The target was the RNA signal recognition particle, possibly just one domain of it.

Target sequence: MDYVDLFALPLPKKNLAKYRRTAQIFARVIKEFGAVEYREFVGDDLHPKGMTPFTKNIKLKKGEVLVCAYIVYPSRAGRDRGNKKMMADPRMKKMMEEMSKKPLFDVKRMLYGGFKTIVRM

Starting minibinder: MSKKKSSNSFTLFFTANFVGAKMVPEIVKKIGGKSEKEFDINESIKLKATMKGDKLSLKLTDKATGVSMTFHYKYDKKKNKYEITKVT

Co-folded model of the target and the binder:
Amino acid sequence: MDYVDLFALPLPKKNLAKYRRTAQIFARVIKEFGAVEYREFVGDDLHPKGMTPFTKNIKLKKGEVLVCAYIVYPSRAGRDRGNKKMMADPRMKKMMEEMSKKPLFDVKRMLYGGFKTIVRM
Amino acid sequence: MSKKKSSNSFTLFFTANFVGAKMVPEIVKKIGGKSEKEFDINESIKLKATMKGDKLSLKLTDKATGVSMTFHYKYDKKKNKYEITKVT
């Protein structure tokens, strides 16, 4: 069964265009290293009445949106190998350098984890 | 079963950003005037700090895989802090 990395992060709206361009580069890198699906989502309907909202754990500041993303790999082993190769890739190192010089979002506020697939349509 | 661990790309990235944001003064103090010092940041990440003049480099290595990334800083006297210059 597929293995999925999930992400959630607060993103200043002013950085959305650059974030999208950066994500497009990231997409090419991870596809080369075994990702079979990748999507990025901007939050829209996040405060349903009577339910705990996503923003309880990621409190948005004025001018921010919530971004969620996932990366699908064919297996846990494929995900671990792909992530190892990605970290050594010069395109990833350049991207991290740019993020370190001019961050697009606050990395400390990002949520991240790996998940086993239990249902697939 | 030695392959059960978190993603290296994001563990190193998160650790490096936290180190740069919160720990650079503490790391400089731990170096104690030496040109370099090596120690564990957490159970997964080893750090080698190298200092020469106004430059600091922090090499973060994932102990399980050997993958590393080096963050380079230069001291800014006006801001009284180290500023990131590049990643290699």
């Amino acid at each position: 069964m597929d293995y999925v990395d999930l992400f959630a992060l607060p993103l200043p709206k002013k950085n959305l265009a650059k974030y999208r361009r950066t994500a497009q580069i990231f997409a090419r890198v991870i596809k080369e290293f075994g990702a079979v699906e990748y999507r990025e989502f901007v939050g829209d309907d996040l405060h349903p009445k009577g339910m705990t909202p996503f923003t309880k754990n990621i409190k948005l500041k004025k001018g921010e949106v919530l971004v969620c993303a996932y990366i699908v790999y064919p297996s846990r082993a494929g995900r671990d190998r792909g992530n190892k190769k990605m970290m050594a890739d010069p395109r990833m190192k350049k991207m991290m350098e740019e993020m370190s010089k001019k961050p697009l979002f606050d990395v400390k506020r990002m949520l991240y984890g790996g998940f086993k697939t239990i249902v697939r349509m | 079963m030695s392959k059960k661990k978190s993603s290296n790309s994001f563990t190193l990235f998160f650790t490096a950003n936290f180190v740069g944001a919160k720990m650079v003064p503490e790391i400089v103090k731990k170096i104690g005037g030496k040109s370099e010092k090596e120690f564990d940041i957490n159970e997964s990440i080893k750090l080698k700090a190298t200092m020469k003049g106004d430059k600091l480099s922090l090499k973060l290595t994932d102990k399980a895989t050997g993958v590393s990334m080096t963050f380079h800083y230069k001291y800014d006297k006006k801001k009284n802090k180290y500023e990131i210059t590049k990643v290699t």

All structures and outcomes here came from a prediction model rather than measurement, so real binding may differ.

### Design 1: position 88

Glutamate went in place of binder Thr88, which grazed target Lys93. Predicted binding was about the same. Glutamate also only grazed the lysine, forming no salt bridge, and the starting design remained the incumbent.

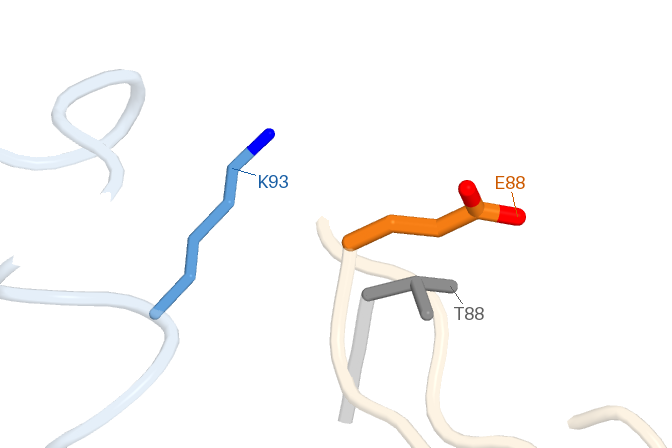
Glutamate (orange) in place of Thr88 (gray), beside target Lys93 (blue). The close-ups each come from a single predicted structure, whose polar contacts are dashed; the discussion ignores those that don't recur across predictions.

### Design 2: positions 17, 22, 84, 87

This design put aspartate in place of both Asn17 and Lys22, leucine in place of Ile84 and isoleucine in place of Val87. Asn17 had touched target Val107, Ile84 target Ser100 and Lys101, and Val87 target Glu97, while Lys22 had no steady partner. Predicted binding was weaker. The binder could not be placed reliably, leaving no contacts to explain why.

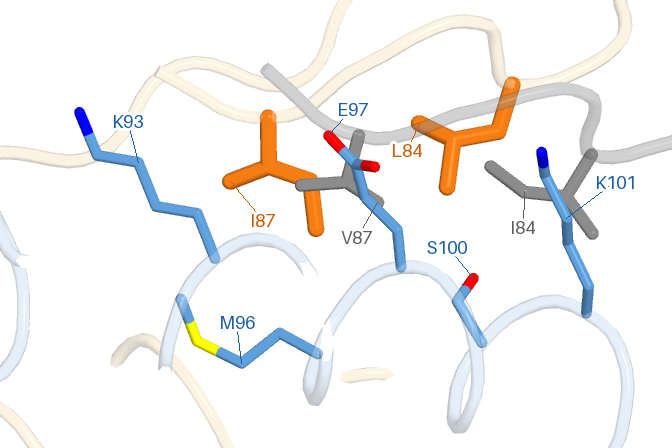
Isoleucine in place of Val87 and leucine in place of Ile84, near target Glu97, Ser100 and Lys101.

### Design 3: position 22

Leucine was tried in place of the unengaged Lys22. Modelled binding hardly moved, although leucine rested against target Lys108.

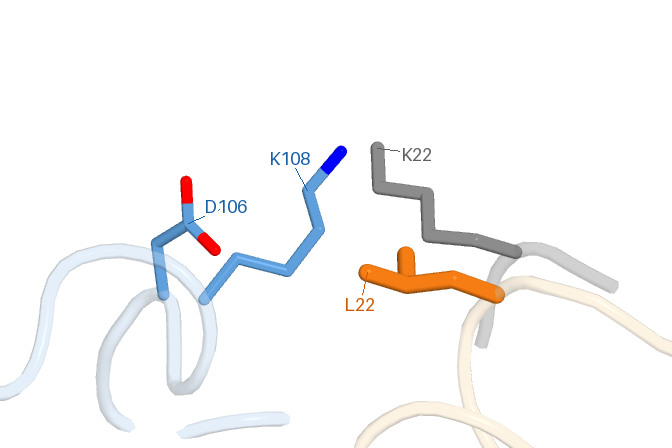
Leucine in place of Lys22, with the old binder overlaid on the new pose, near target Asp106 and Lys108.

### Design 4: position 17

Isoleucine went in place of Asn17, which lay on the first helix against target Val107. Predicted binding became far stronger, making this the incumbent. Ile17 packed against target Met96 and Met99, while binder Phe13 gained target Met95 and binder Ala21 gained target Pro103. A hydrocarbon side chain probably suited this methionine-rich surface better than an amide, which is costly to bury without hydrogen bonds.

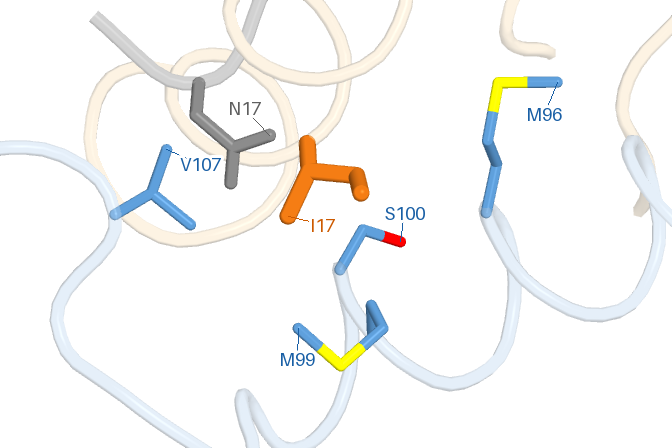
Isoleucine in place of Asn17, among target Met96, Met99, Ser100 and Val107.

### Design 5: positions 11, 18, 51, 85

The mutations were methionine in place of Thr11, tyrosine in place of Phe18, isoleucine in place of Met51 and lysine in place of Thr85. Thr11 had hydrogen-bonded to target Tyr112 and Phe18 had touched target Lys108; the others lacked steady contacts. The prediction was essentially unchanged. Tyr18 kept the lysine contact and Met11 merely brushed Tyr112, suggesting that the threonine's hydrogen bonds were dispensable.

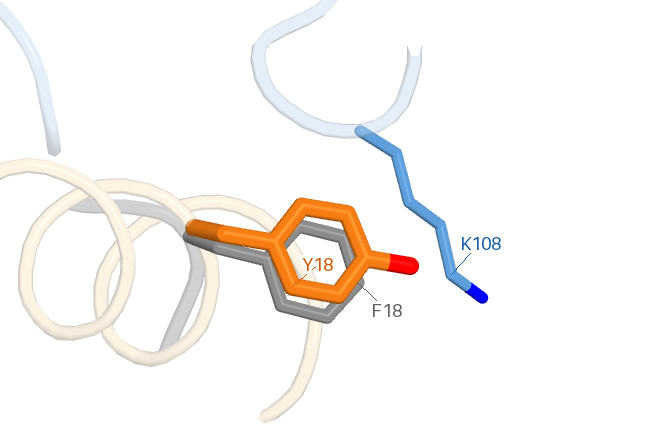
Tyrosine in place of Phe18, beside target Lys108.

### Design 6: position 9

Glycine went in place of Ser9, a loop residue lying against target Asn83 and Met87. Expected binding stayed level. Glycine made only glancing contacts, but the backbone of binder Phe10 gained a hydrogen bond to target Tyr112, perhaps compensating.

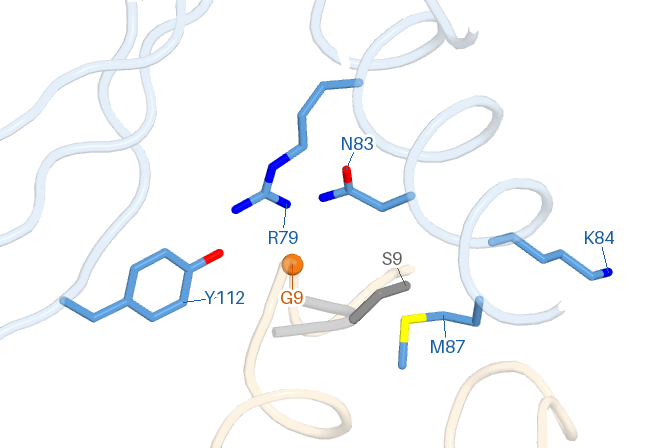
Glycine in place of Ser9, near target Asn83, Met87 and Tyr112.

### Design 7: positions 9, 10, 18, 71

Glycine in place of Ser9 returned, with methionine in place of Phe10, glutamate in place of Phe18 and glutamine in place of Phe71. Phe10 had occupied a target patch including Phe7, Phe26, Met86 and Tyr112; Phe18 had touched target Lys108, and Phe71 target Ser100. Binding was predicted to be stronger, and all four mutations were carried forward.

Met10 packed against target Phe7, Phe26 and Met86, its backbone bonding to Tyr112. Gly9 and Gln71 made only light contact, and Glu18 sat near the like-charged target Asp106. Binder Ala16 and Ile17 gained target Met96 and Val107, respectively. The helix may have seated better, but no single mutation could be credited.

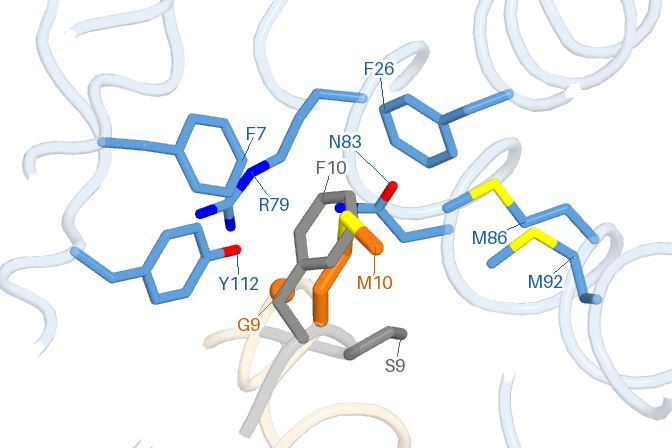
Methionine in place of Phe10 and glycine in place of Ser9, near target Phe7, Phe26, Met86 and Tyr112.

### Design 8: position 67

Tyrosine went in place of Val67, a strand residue touching target Lys84 and Met87. Computed binding weakened. Tyrosine hydrogen-bonded to Lys84, but both it and binder Met69 lost Met87, suggesting that the ring disrupted close nonpolar packing.

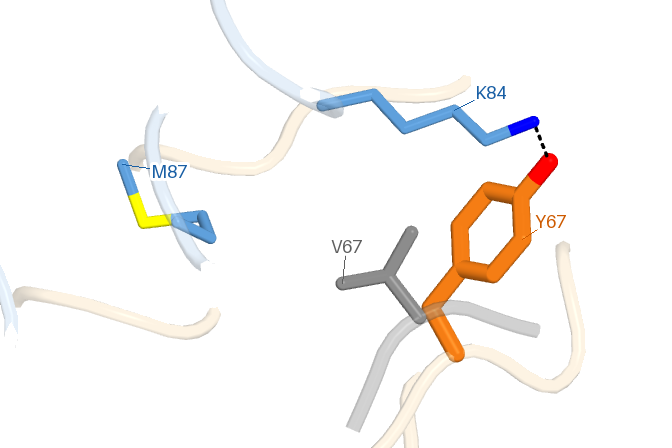
Tyrosine in place of Val67, beside target Lys84 and Met87.

### Design 9: position 73

Histidine went in place of Tyr73, a strand residue without steady target contact. This made little difference to predicted binding, probably because histidine also stayed off the interface.

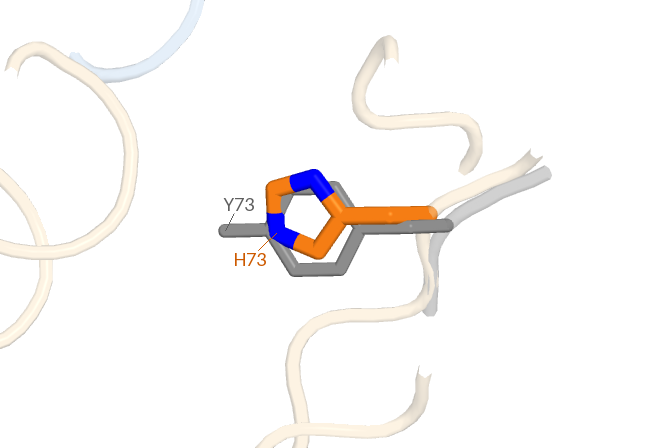
Histidine in place of Tyr73, with no target residue close enough to show.

### Design 10: positions 8, 9, 17, 69

Serine went in place of Asn8, Gly9 and Ile17, and valine in place of Met69. The first two had only brushed the target; Ile17 had touched its Met96, Met99 and Val107, and Met69 its Met87 and Met96. Predicted binding roughly matched the incumbent's. Ser17 lost most of that packing and Val69 kept Met96, while Ser8 hydrogen-bonded to target Tyr112 and Ser9 to the backbone of target Lys84. Gains and losses may have cancelled.

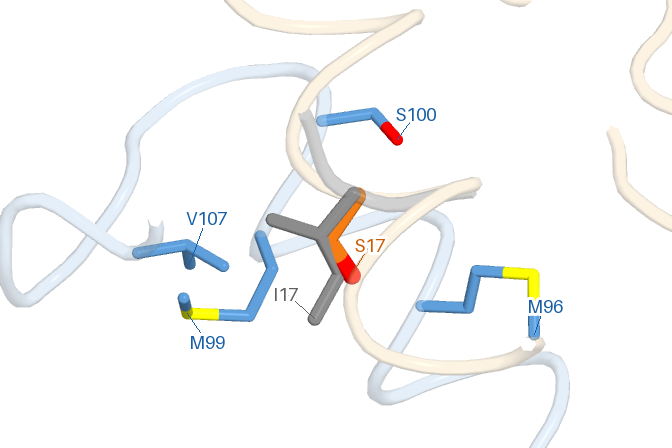
Serine in place of Ile17, near target Met96, Met99, Ser100 and Val107.

### Design 11: positions 8, 14, 18, 84

This design had glutamine in place of Asn8, phenylalanine in place of Glu18, and proline in place of both Phe14 and Ile84. On the target, Asn8 had grazed Tyr112, Glu18 had neighbored Asp106, Phe14 had covered Phe7, Val107, Met110 and Tyr112, and Ile84 had touched Glu97 and Lys101. Modelled binding was far weaker. Pro14 retained only Met110. Losing the ring plausibly hurt, as could placing prolines in a helix and a strand, though neither effect was isolated.

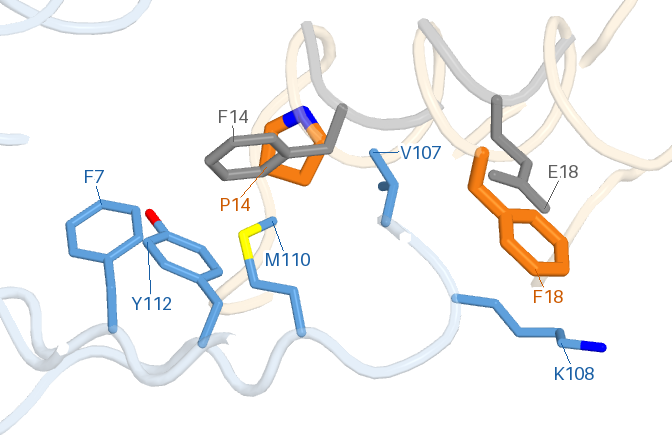
Proline in place of Phe14 and phenylalanine in place of Glu18, near target Phe7, Val107, Lys108, Met110 and Tyr112.

### Design 12: position 14

Tyrosine went in place of Phe14, on that same four-residue target patch. Predicted binding held steady. The ring kept every partner except Tyr112, so the added hydroxyl seemed tolerable.

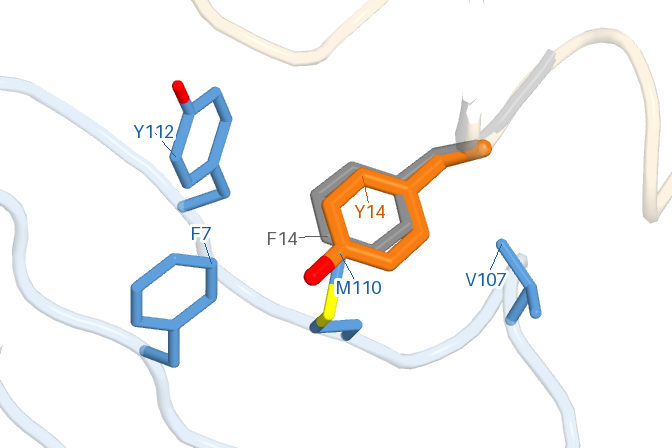
Tyrosine in place of Phe14, with target Phe7, Val107, Met110 and Tyr112.

### Design 13: positions 10, 13, 84, 88

Phenylalanine went in place of Met10, serine in place of Phe13, aspartate in place of Ile84 and tyrosine in place of Thr88. Phe13 had contacted target Met87, Met92, Met95 and Met96; Met10 had occupied the target's Phe26 patch, Ile84 had touched its Glu97 and Lys101, and Thr88 had grazed its Lys93. The model predicted much weaker binding.

Ser13 kept only Met96, and Asp84 formed a salt bridge with Lys101 but approached the negative Glu97. Lost methionine packing and charge repulsion may have outweighed the broader contacts of Phe10 and Tyr88.

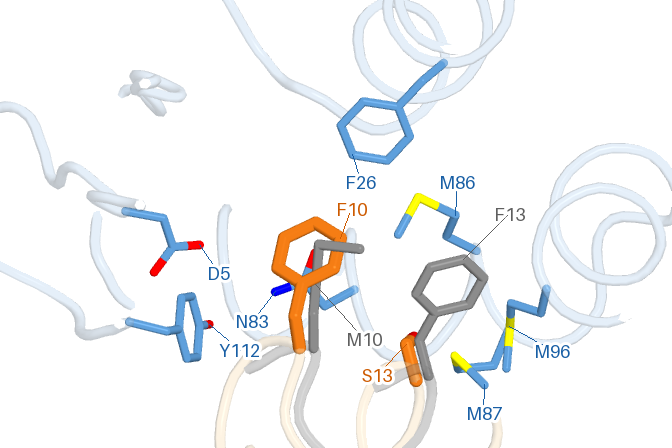
Phenylalanine in place of Met10 and serine in place of Phe13, near target Phe26, Met86, Met87 and Met96.

### Design 14: position 13

Proline was tried in place of Phe13, amid those four target methionines. Expected binding was comparable. Proline still reached all but Met95, so nonpolar contact, rather than aromaticity, may have been enough this early in the helix.

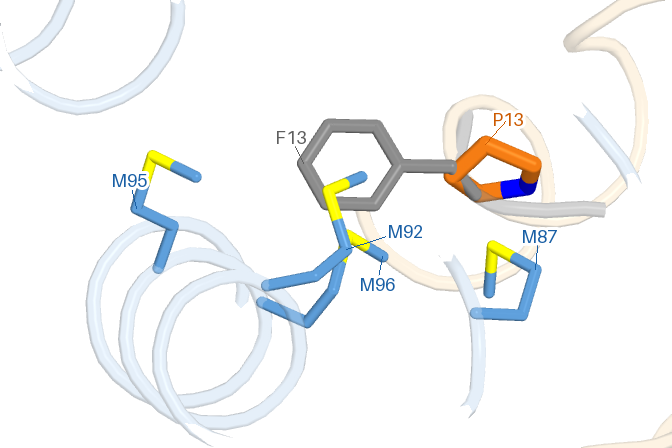
Proline in place of Phe13, among target Met87, Met92, Met95 and Met96.

### Design 15: position 69

Valine in place of Met69, which touched target Met87 and Met96, was now tested alone. Predicted binding strengthened, and this became the incumbent. Valine kept only Met96, so the contacts did not explain the gain; its preference for strands may have contributed.

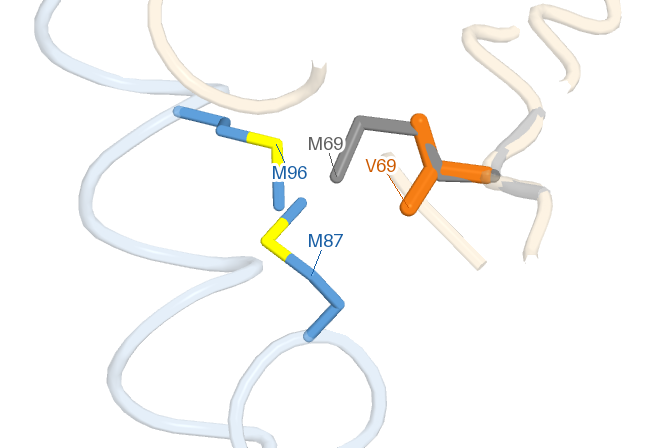
Valine in place of Met69, near target Met87 and Met96.

### Design 16: positions 10, 11, 67, 87

Valine went in place of Met10, leucine in place of Thr11, tryptophan in place of Val67 and tyrosine in place of Val87. In order, the old residues had touched the target's Phe26 patch, Tyr112 (lightly), Lys84 and Met87, and Lys93, Met96 and Glu97. Binding came out weaker in the prediction. Trp67 and Tyr87 added contacts, but Leu11 had none, and Val10 lost target Phe7, Phe26 and Met86, perhaps being too short to reach them.

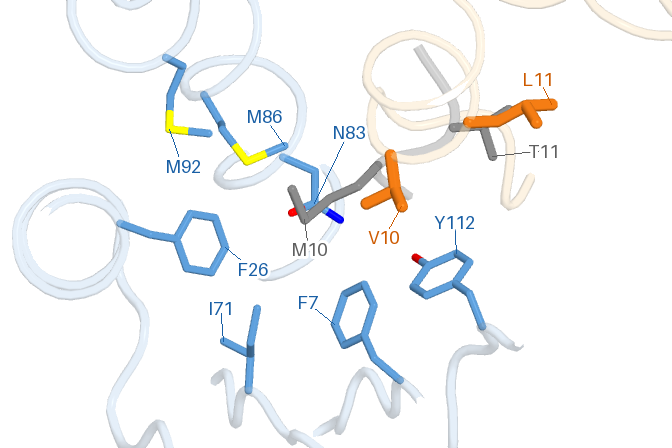
Valine in place of Met10 and leucine in place of Thr11, near target Phe7, Phe26, Met86 and Tyr112.

### Design 17: positions 22, 29, 52, 85

Glutamate went in place of Lys22 and Lys52, serine in place of Lys29 and lysine in place of Thr85. Lys22 had formed a salt bridge with target Asp106 and Thr85 had grazed target Glu97; the others had no steady partners. No real change in binding was predicted. Glu22, though close to Asp106, paired with target Lys108, apparently trading one salt bridge for another.

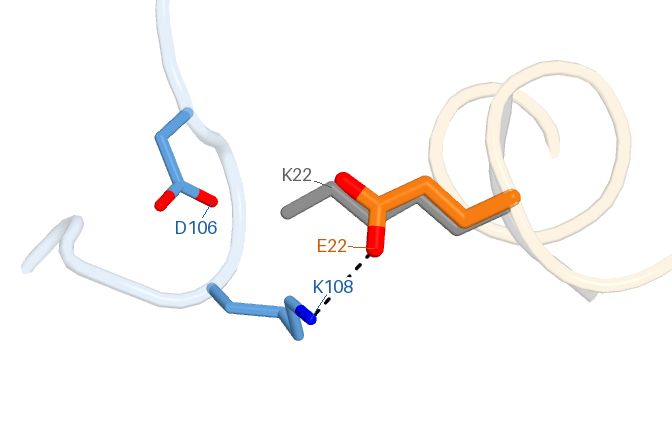
Glutamate in place of Lys22, near target Asp106 and Lys108.

### Design 18: position 20

Asparagine went in place of Gly20, where the helix skimmed target Ser100. Predicted binding was weaker. Asn20 hydrogen-bonded to that serine's backbone, but binder Ile17, Ala21 and Ile84 lost target Met96, Pro103 and Glu97, respectively. The added bulk probably nudged the binder out of position.

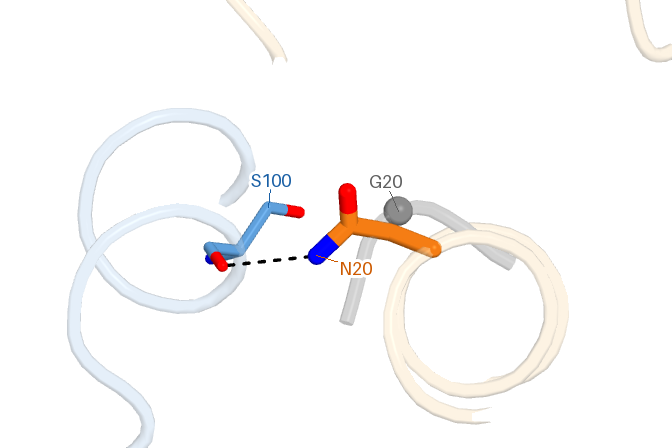
Asparagine in place of Gly20, beside target Ser100.

### What the predictions favored

Design 15 was the best overall, with far stronger predicted binding than the start. It carried the new residues Gly9, Met10, Ile17, Glu18, Val69 and Gln71.

Final sequence: MSKKKSSNGMTLFFTAIEVGAKMVPEIVKKIGGKSEKEFDINESIKLKATMKGDKLSLKLTDKATGVSVTQHYKYDKKKNKYEITKVT

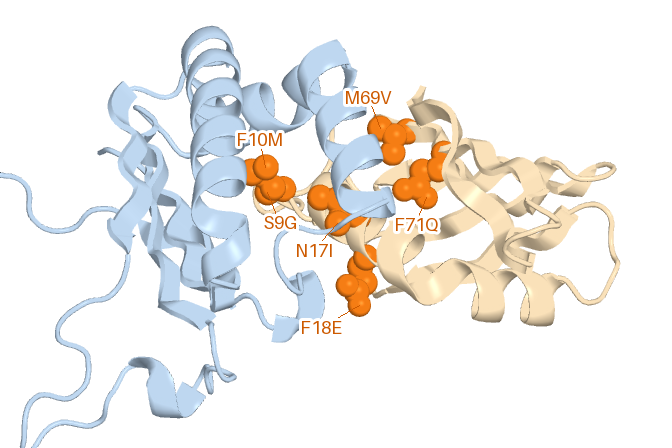
The final complex, with the target pale blue, the binder pale orange and side chains differing from the start as orange spheres.

The predictions favored nonpolar coverage of the target's methionine-rich surface. On the binder's helix, that meant isoleucine at 17, the largest gain from a single mutation, a nonpolar residue at 13, an aromatic ring at 14 and tiny glycine at 20. Loop position 10 appeared to need enough length to reach target Phe7, Phe26 and Met86. On the strands, compact valines suited 67 and 69, with Ile84 and Val87 completing the interface.

The clearest things to avoid were tyrosine at 67 and asparagine at 20, which each gained a hydrogen bond but sacrificed packing. Valine at 10, serine at 13, proline at 14, and proline or aspartate at 84 were also suspect, though seen only in combinations. Changes at 22, 73 and 88 offered little predicted benefit.